Tuning a nanobody against 5-hydroxyisourate hydrolase

The target was 5-hydroxyisourate hydrolase from Deinococcus radiodurans: MSGHPGLTTHVLDTARGKPAAGVRVQLCRVTGDTRTPVTEAVTNSDGRTDAPLIERGSLKQGTYELTFHVADYFKGFVAAADPPFLDVVTLRFTVGDTSGHYHVPLVMTPWSYSTYRGS

The starting binder was a nanobody: EVQLVESGGGLVQPGGSLTLSCAASGFNIENVLMAWYRQAPGKKRELVAGILGPYRTTYMDSVKGRFTISRDNAKNSVYLQMNSLRAEDTAVYYCAALYDSDEDDGFYWGQGTLVTVSS

Folding the sequences together gives this model.
């Protein structure tokens, strides 16, 4: 089959310089004020999900929110604040071209994060 | 082909200053999160400072006000100016590029440069 994975992510723990394994990730599609669950996953040892968040051929146009449970990941980390500064991180983005691959990574510490559209 | 080459490490007295340099090749640093990490003997690697774009910087608490991360896009290089050095700053310092592709763990590392702060 021609095509790319639909939607993927990759979580990087920049405080410790490693992929972030064990991060709970939730994807929702947003229509107006309604959020409809699409998928949930936990990152593997590479900081990725074992399957794409949306499989090839299933990607639909629209607005999505991808939520990462950052505080739970950093629980017990000596540099993390109590109570944690970052609790969950939600990235809201749009999908226009459904034939494309959307790679939406999270680069994070207990006190900061960044995202970008990757490849 | 992605390479990061650190330089500028050495022996310096407490209270002294040192500038570390990191020359990048194989990619353009302009839109990539660049960072300095350090690892002291018997310790785990820790983030020292990061930079994304011209103004987005982060620092570990113990170096704030003493260290400055900067970059020069024309030279494709990142710098760490270290002032008011202390014995606890003794470590191997690593330049890192945090960007993601389908086949990588999201981190590219230099070889490291040793900084020793000692009387």
């Amino acid at each position: 089959m021609s095509g790319h994975p639909g939607l993927t992510t990759h979580v990087l723990d920049t405080a410790r310089g490693k992929p972030a394994a064990g991060v709970r990730v939730q994807l929702c599609r947003v229509t107006g004020d309604t959020r409809t669950p699409v998928t949930e996953a936990v990152t593997n040892s590479d900081g990725r999900t074992d399957a794409p968040l949306i499989e090839r051929g299933s990607l639909k146009q629209g607005t999505y929110e991808l939520t990462f449970h950052v505080a739970d990941y950093f629980k017990g980390f000596v540099a993390a604040a109590d109570p944690p500064f970052l609790d969950v991180v939600t990235l809201r983005f749009t999908v226009g071209d459904t034939s494309g691959h959307y790679h939406v990574p999270l680069v994070m510490t207990p006190w900061s994060y960044s995202t970008y559209r990757g490849s | 082909e992605v390479q990061l080459v650190e330089s500028g490490g050495g022996l310096v007295q407490p209270g002294g200053s040192l500038t570390l340099s990191c020359a990048a090749s194989g990619f353009n640093i302009e839109n990539v999160l660049m960072a300095w990490y350090r690892q002291a003997p018997g310790k785990k690697r820790e983030l020292v400072a990061g930079i994304l774009g011209p103004y987005r910087t982060t620092y570990m608490d113990s170096v704030k006000g003493r260290f400055t991360i900067s970059r020069d896009n024309a030279k494709n290089s990142v710098y760490l100016q270290m002032n008011s050095l202390r014995a606890e700053d003794t470590a191997v310092y690593y330049c890192a590029a945090l960007y993601d592709s389908d086949e990588d763990d999201g981190f590219y590392w230099g070889q490291g440069t040793l900084v020793t702060v000692s009387s």

Residues are numbered sequentially along each chain, without an antibody scheme. Every structure and binding outcome here was computed, and none was measured.

The site had two parts. The binder's framework and nonpolar loop residues covered a patch around the target's Leu12, Thr14, Ala15, Gly17 and Val107. Its acidic third binding loop, CDR3, reached toward a polar cluster formed by the target's His10, Arg48 and His103.

Round 1 combined L33I, D102Y and D104E. Binder Leu33 rested on target Val107, while Asp102 grazed target Arg48 and Asp104 hydrogen-bonded to it through the backbone. The variant was predicted to bind about as strongly as the starting design, which remained the current lead. Tyr102 gained packing on target Pro5, Thr8 and His101, but binder Asp100 lost its salt bridge to Arg48, so gains and losses may have cancelled.

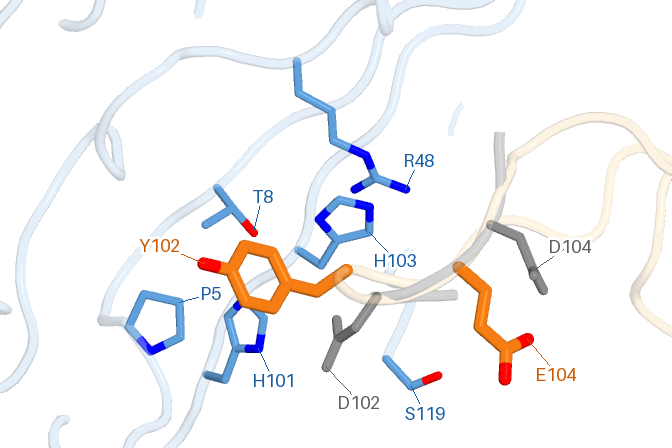
D102Y and D104E near target Pro5, Thr8, Arg48 and His101, with old side chains gray, new ones orange and target residues blue. The close-ups each come from a single predicted structure, whose polar contacts are dashed; the text goes by what most predictions agree on, which may be fewer bonds.

Round 2 tried D100H, D105S and G106H. Asp100 held the target's polar cluster, Asp105 lay on target Pro19, and Gly106 brushed target His10 and Leu12. The binder bearing these swaps was modelled as engaging less tightly than the current lead. It could not be placed reliably, leaving the responsible swap unknown.

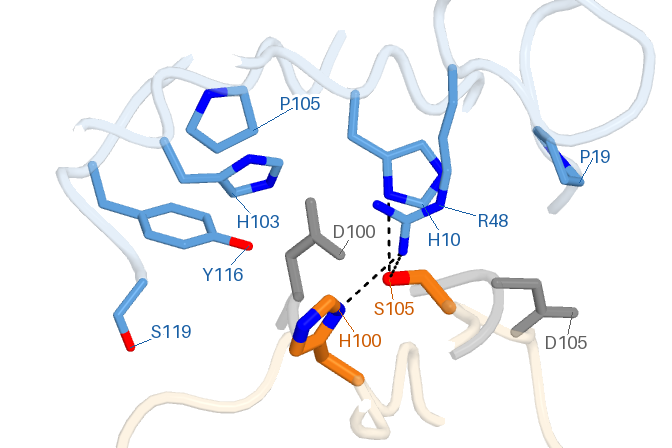
D100H and D105S, with target His10, Pro19, Arg48 and His103.

Round 3 made L98H, at a leucine packed against target Thr14 and Val107. Its predicted effect was to reduce binding. No dependable arrangement emerged, but a polar ring plausibly suits these methyl-bearing neighbours less well than an aliphatic chain.

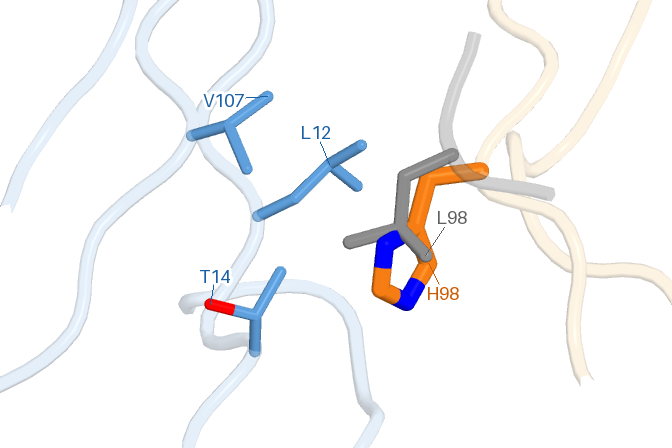
L98H beside target Leu12, Thr14 and Val107.

Round 4 tested G106E, at the glycine near target His10 and Leu12. Against the current lead, it was predicted to lose on binding. The docking was too uncertain to interpret, though another negative charge may have been unwelcome in an already acidic loop.

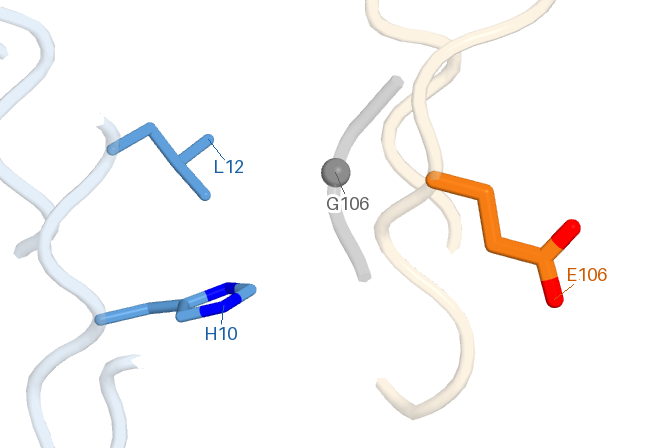
G106E with target His10 and Leu12.

Round 5 introduced D105E, lengthening the acid that rested on target Pro19. With this swap, predicted recognition of the target probably deteriorated. Glu105 left Pro19 and sat near target Asp46, where repulsion may have outweighed binder Asp102's new bonds to target His101 and Ser119.

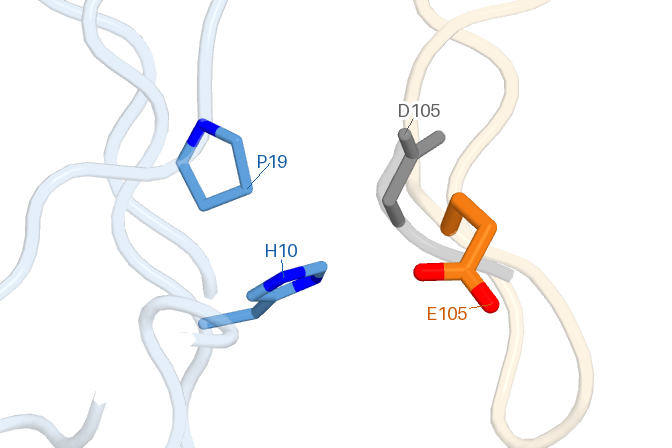
D105E with target His10 and Pro19.

Round 6 combined L98I, E103Y and D104N. Leu98 touched target Thr14 and Val107, Glu103 skimmed target Arg48, and Asp104's backbone bonded to that arginine. The variant was predicted to bind more strongly and became the current lead. The new residues made much the same contacts, and binder Leu33 loosened from Val107, so the contacts did not explain the gain. Shedding negative charge may have helped, but no swap was tested alone.

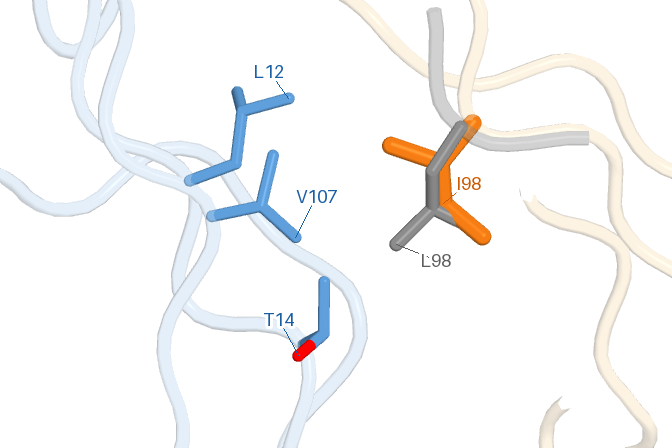
L98I beside target Leu12, Thr14 and Val107.

Round 7 made T58E in CDR2, where the threonine by then only grazed target Trp111. The binder bearing it was computed to engage more tightly than the current lead, and the swap was kept. Glu58 hydrogen-bonded to target Trp111 and Ser112, presumably because its longer side chain brought acceptor oxygens within their reach.

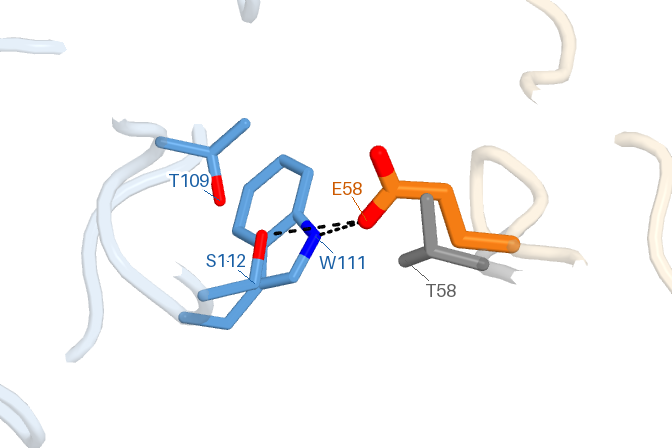
T58E with target Thr109, Trp111 and Ser112.

Round 8 tried R56V, at an arginine lightly touching target Ser112, Tyr113 and Ser114. In the prediction, it left binding essentially as it was, and it was not kept. Valine made no lasting contact, suggesting that the arginine had contributed little at this stage.

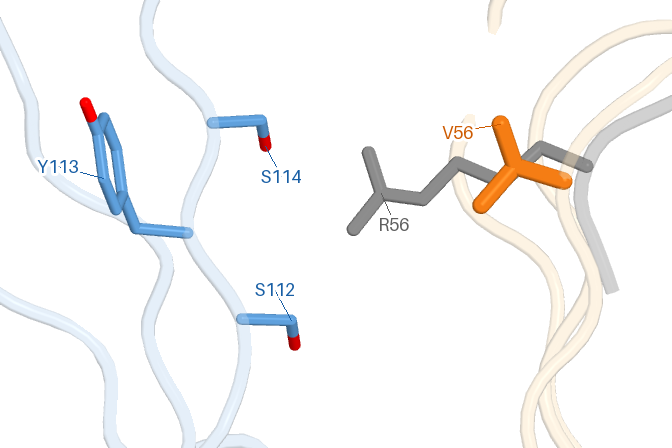
R56V near target Ser112, Tyr113 and Ser114.

Round 9 returned to the glycine beside target His10 and Leu12 with G106K. It was predicted to win on binding and became the current lead. Lys106 itself only brushed Leu12, but binder Asp100 left target His10 and Arg48 for Tyr116 and Ser119, and binder Asp102 paired backbones with Ser119. The benefit was probably indirect, with a positive charge settling the acidic loop into a different arrangement. That would also fit glutamate's opposite effect here.

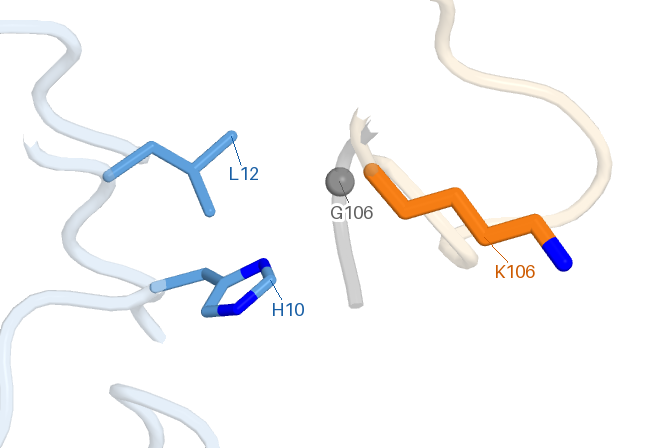
G106K with target His10 and Leu12.

Round 10 combined L33F, G53R and D105E. Leu33 skimmed target Thr14 and Val107, and Gly53 had no consistent partner. Asp105 now hydrogen-bonded to target His10, His103 and Tyr116 and formed a salt bridge with Arg48. With these swaps, recognition was expected to deteriorate. Glu105 kept the histidines but lost Arg48 and Tyr116, a plausible cause, while Phe33 and Arg53 added little contact.

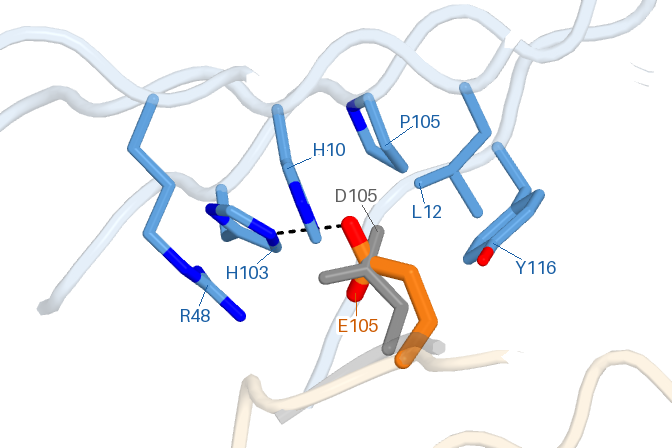
D105E among target His10, Arg48, His103, Pro105 and Tyr116.

Round 11 made Y103N, N104W and D105Q. Tyr103 lay against target His101, His103, Gly118 and Ser119, Asn104 bonded to target Arg48, and Asp105 occupied the polar cluster. The variant was predicted to bind far less strongly than the current lead. All the replacements found contacts, but neutral Gln105 could not form the salt bridge. Losing both that charge and the tyrosine ring may explain the drop.

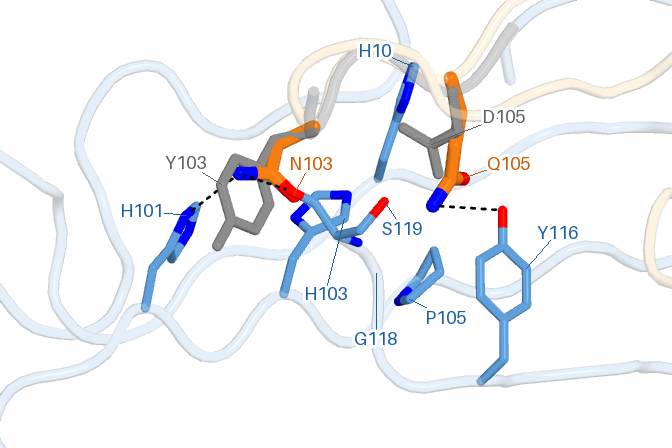
D105Q and Y103N with target His10, His101, His103, Tyr116 and Ser119.

Round 12 tried L33F, Y55D and D105E. Leu33 sat loosely by target Thr14 and Val107, Tyr55 had no regular contact, and Asp105 held the cluster. This binder was modelled as engaging less tightly than the current lead. Phe33 packed against Thr14, but Glu105 again lost target Arg48 and Tyr116, casting suspicion on the longer acid without isolating it.

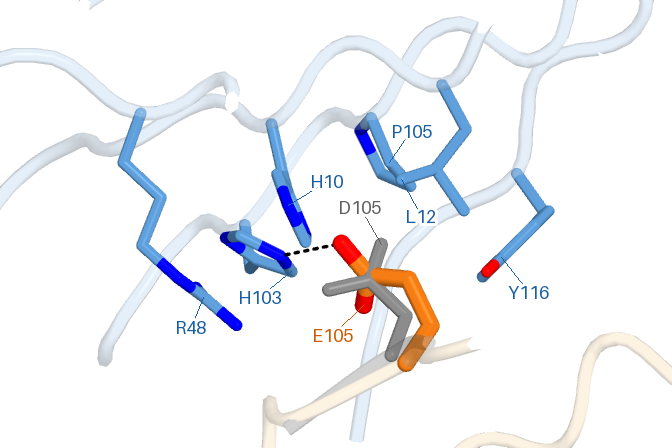
D105E with target His10, Arg48, His103 and Tyr116.

Round 13 made D100S, at an aspartate that leaned on target Tyr116 and bonded to the backbone of Ser119. Its computed effect was to reduce binding. Serine kept the packing but lost the bond, and binder Asp105 lost its backbone bonds to target His10 and Arg48. Asp100 may therefore have braced the loop.

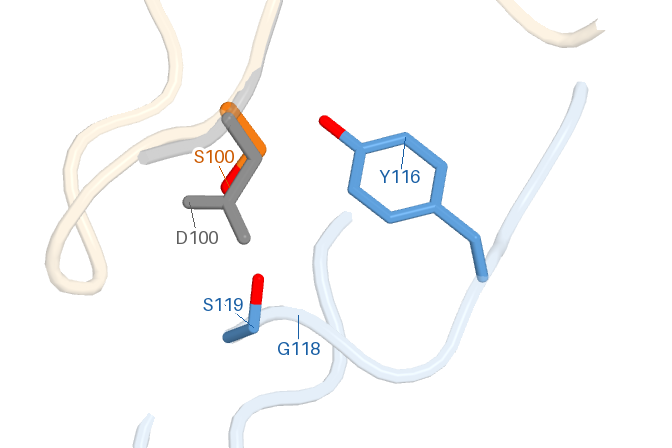
D100S beside target Tyr116, Gly118 and Ser119.

Round 14 tested D105E alone, at the aspartate linking target His10, Arg48, His103 and Tyr116. Against the current lead, it was predicted to lose slightly. Glutamate retained its side-chain bonds to the histidines and tyrosine but gave up Arg48, suggesting a suitable charge on an overlong chain. The clearer losses in rounds 10 and 12 thus probably involved the accompanying swaps too.

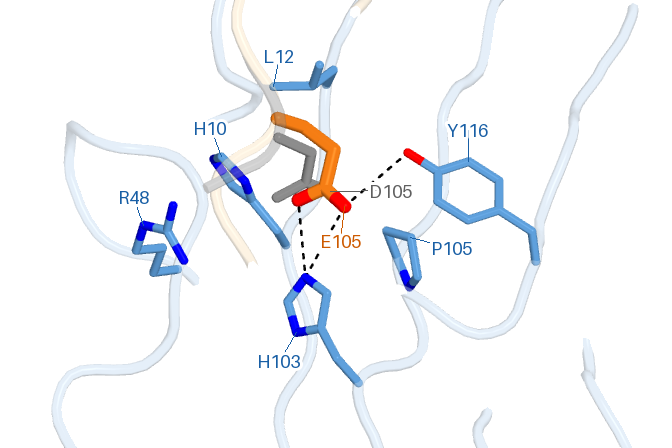
D105E amid target His10, Leu12, Arg48, His103 and Tyr116.

Round 15 introduced Y103Q, at the tyrosine lying on target His101, His103, Gly118 and Ser119. Recognition was expected to deteriorate with this swap. Gln103 found no stable partner, and binder Asn104 lost its bond to target Arg48. The broad ring probably supplied packing that a flexible amide could not.

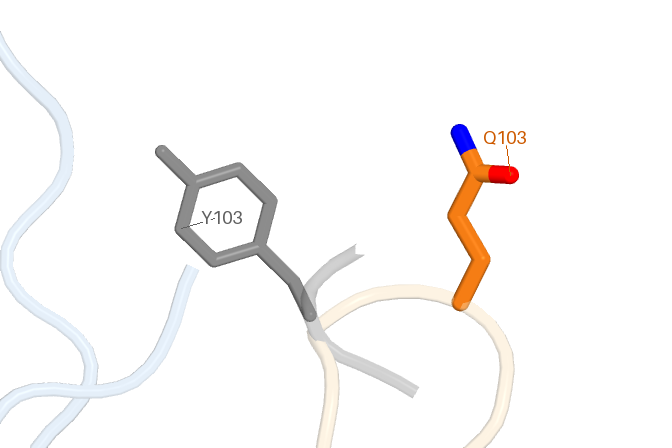
Y103Q, with the old binder laid onto the new pose and no target residue close enough to draw.

Round 16 made F107S, where phenylalanine covered target Leu12, Thr14, Gly17 and Lys18. The variant was predicted to bind far less strongly than the current lead. No trustworthy placement was found, consistent with a small polar residue failing to replace a hydrophobic anchor.

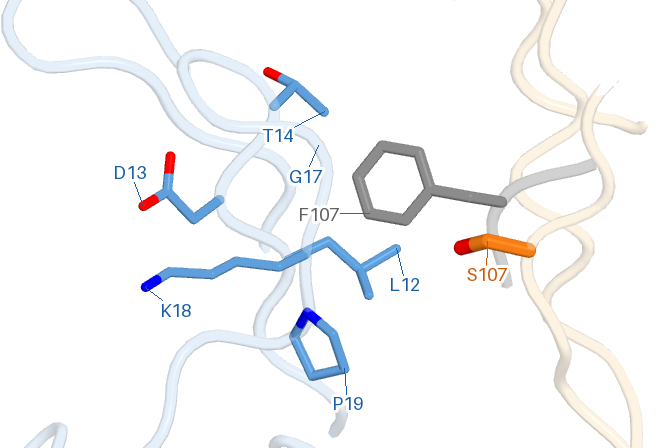
F107S with target Leu12, Thr14, Gly17 and Lys18.

Round 17 tried D105G, at the aspartate in the target's polar cluster. The binder bearing it was computed to engage far less tightly than the current lead. Glycine kept only a backbone bond to target His10, and its flexibility may have compounded the loss of the side chain.

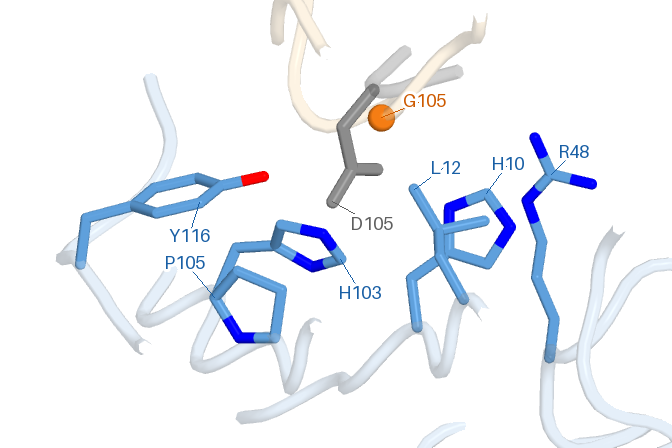
D105G among target His10, Arg48, His103 and Tyr116.

Round 18 combined L33F, Y103D and D105E. Leu33 grazed target Thr14 and Val107, Tyr103 spanned the target's His101, His103 and C-terminus, and Asp105 held the cluster. Their predicted effect was to reduce binding greatly. Phe33 rested on Thr14, Asp103 touched target Met1 and Ser119 but neither histidine, and Glu105 lost target Arg48 and Tyr116. Weakening neighbouring footholds together probably explained much of the fall.

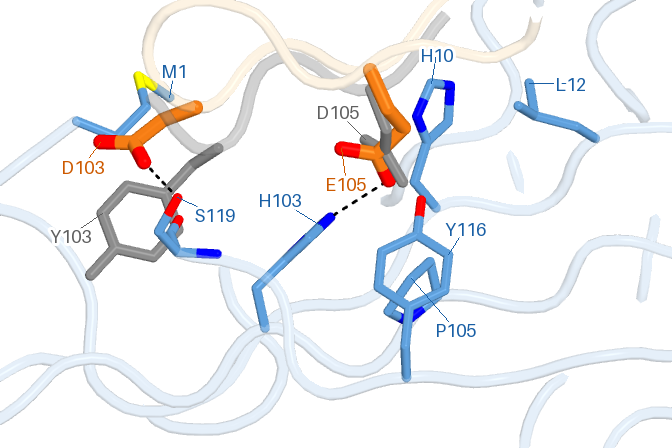
D105E and Y103D with target Met1, His10, His103, Tyr116 and Ser119.

Round 19 made D105S, again at the aspartate bonded to target His10, Arg48, His103 and Tyr116. Against the current lead, it was predicted to lose heavily. Serine still reached His10 and Tyr116 but missed Arg48 and His103, suggesting that a short, neutral hydroxyl could not stand in for a carboxylate.

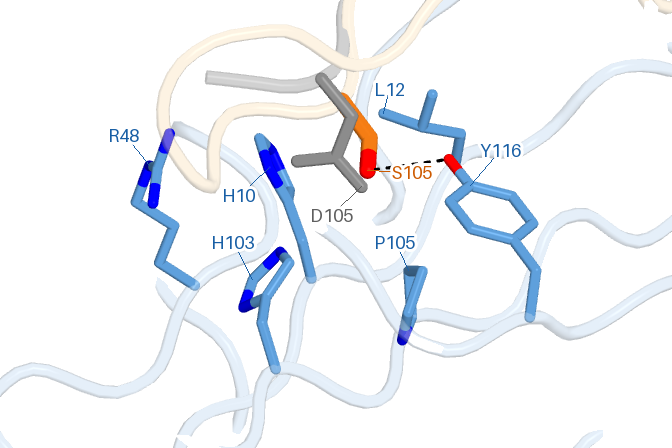
D105S with target His10, Arg48, His103 and Tyr116.

The best design was the lead from round 9, carrying T58E, L98I, E103Y, D104N and G106K: EVQLVESGGGLVQPGGSLTLSCAASGFNIENVLMAWYRQAPGKKRELVAGILGPYRTEYMDSVKGRFTISRDNAKNSVYLQMNSLRAEDTAVYYCAAIYDSDYNDKFYWGQGTLVTVSS

It was predicted to bind far better than the starting nanobody, with moderate confidence in the modelled interface.

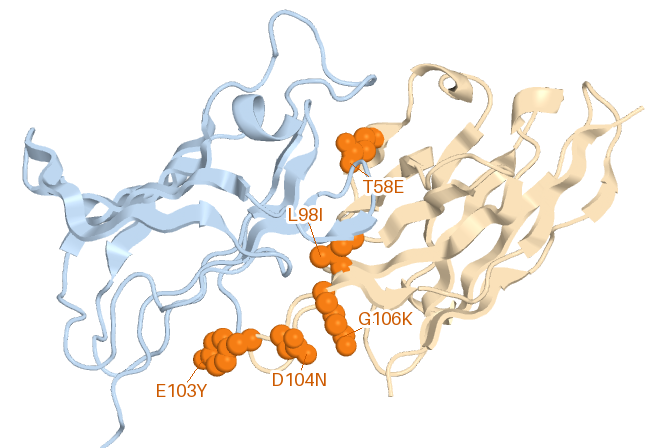
The whole final complex, with the target pale blue, the binder pale orange and side chains that differ from the start as orange spheres.

For this target, the predictions favor an interface carried mainly by CDR3. They favor aspartate at binder position 105, with the charge and length to join target His10, Arg48, His103 and Tyr116. They also favor aromatic rings, with Phe107 over the target's Leu12 patch and Tyr103 against target His101 and His103. Support comes from binder Asp100 near the target's C-terminus, an aliphatic residue at 98, lysine at 106, and Glu58 reaching target Trp111 and Ser112. Framework residues Tyr37, Arg45, Leu47 and Trp109 line the target's Thr14 to Gly17 stretch, though they were never varied.

The predictions argue against neutral or shortened side chains at binder position 105, trading either ring for a smaller polar group, histidine at 98, serine at 100 and glutamate at 106. New contacts elsewhere did not make up for losing these anchors.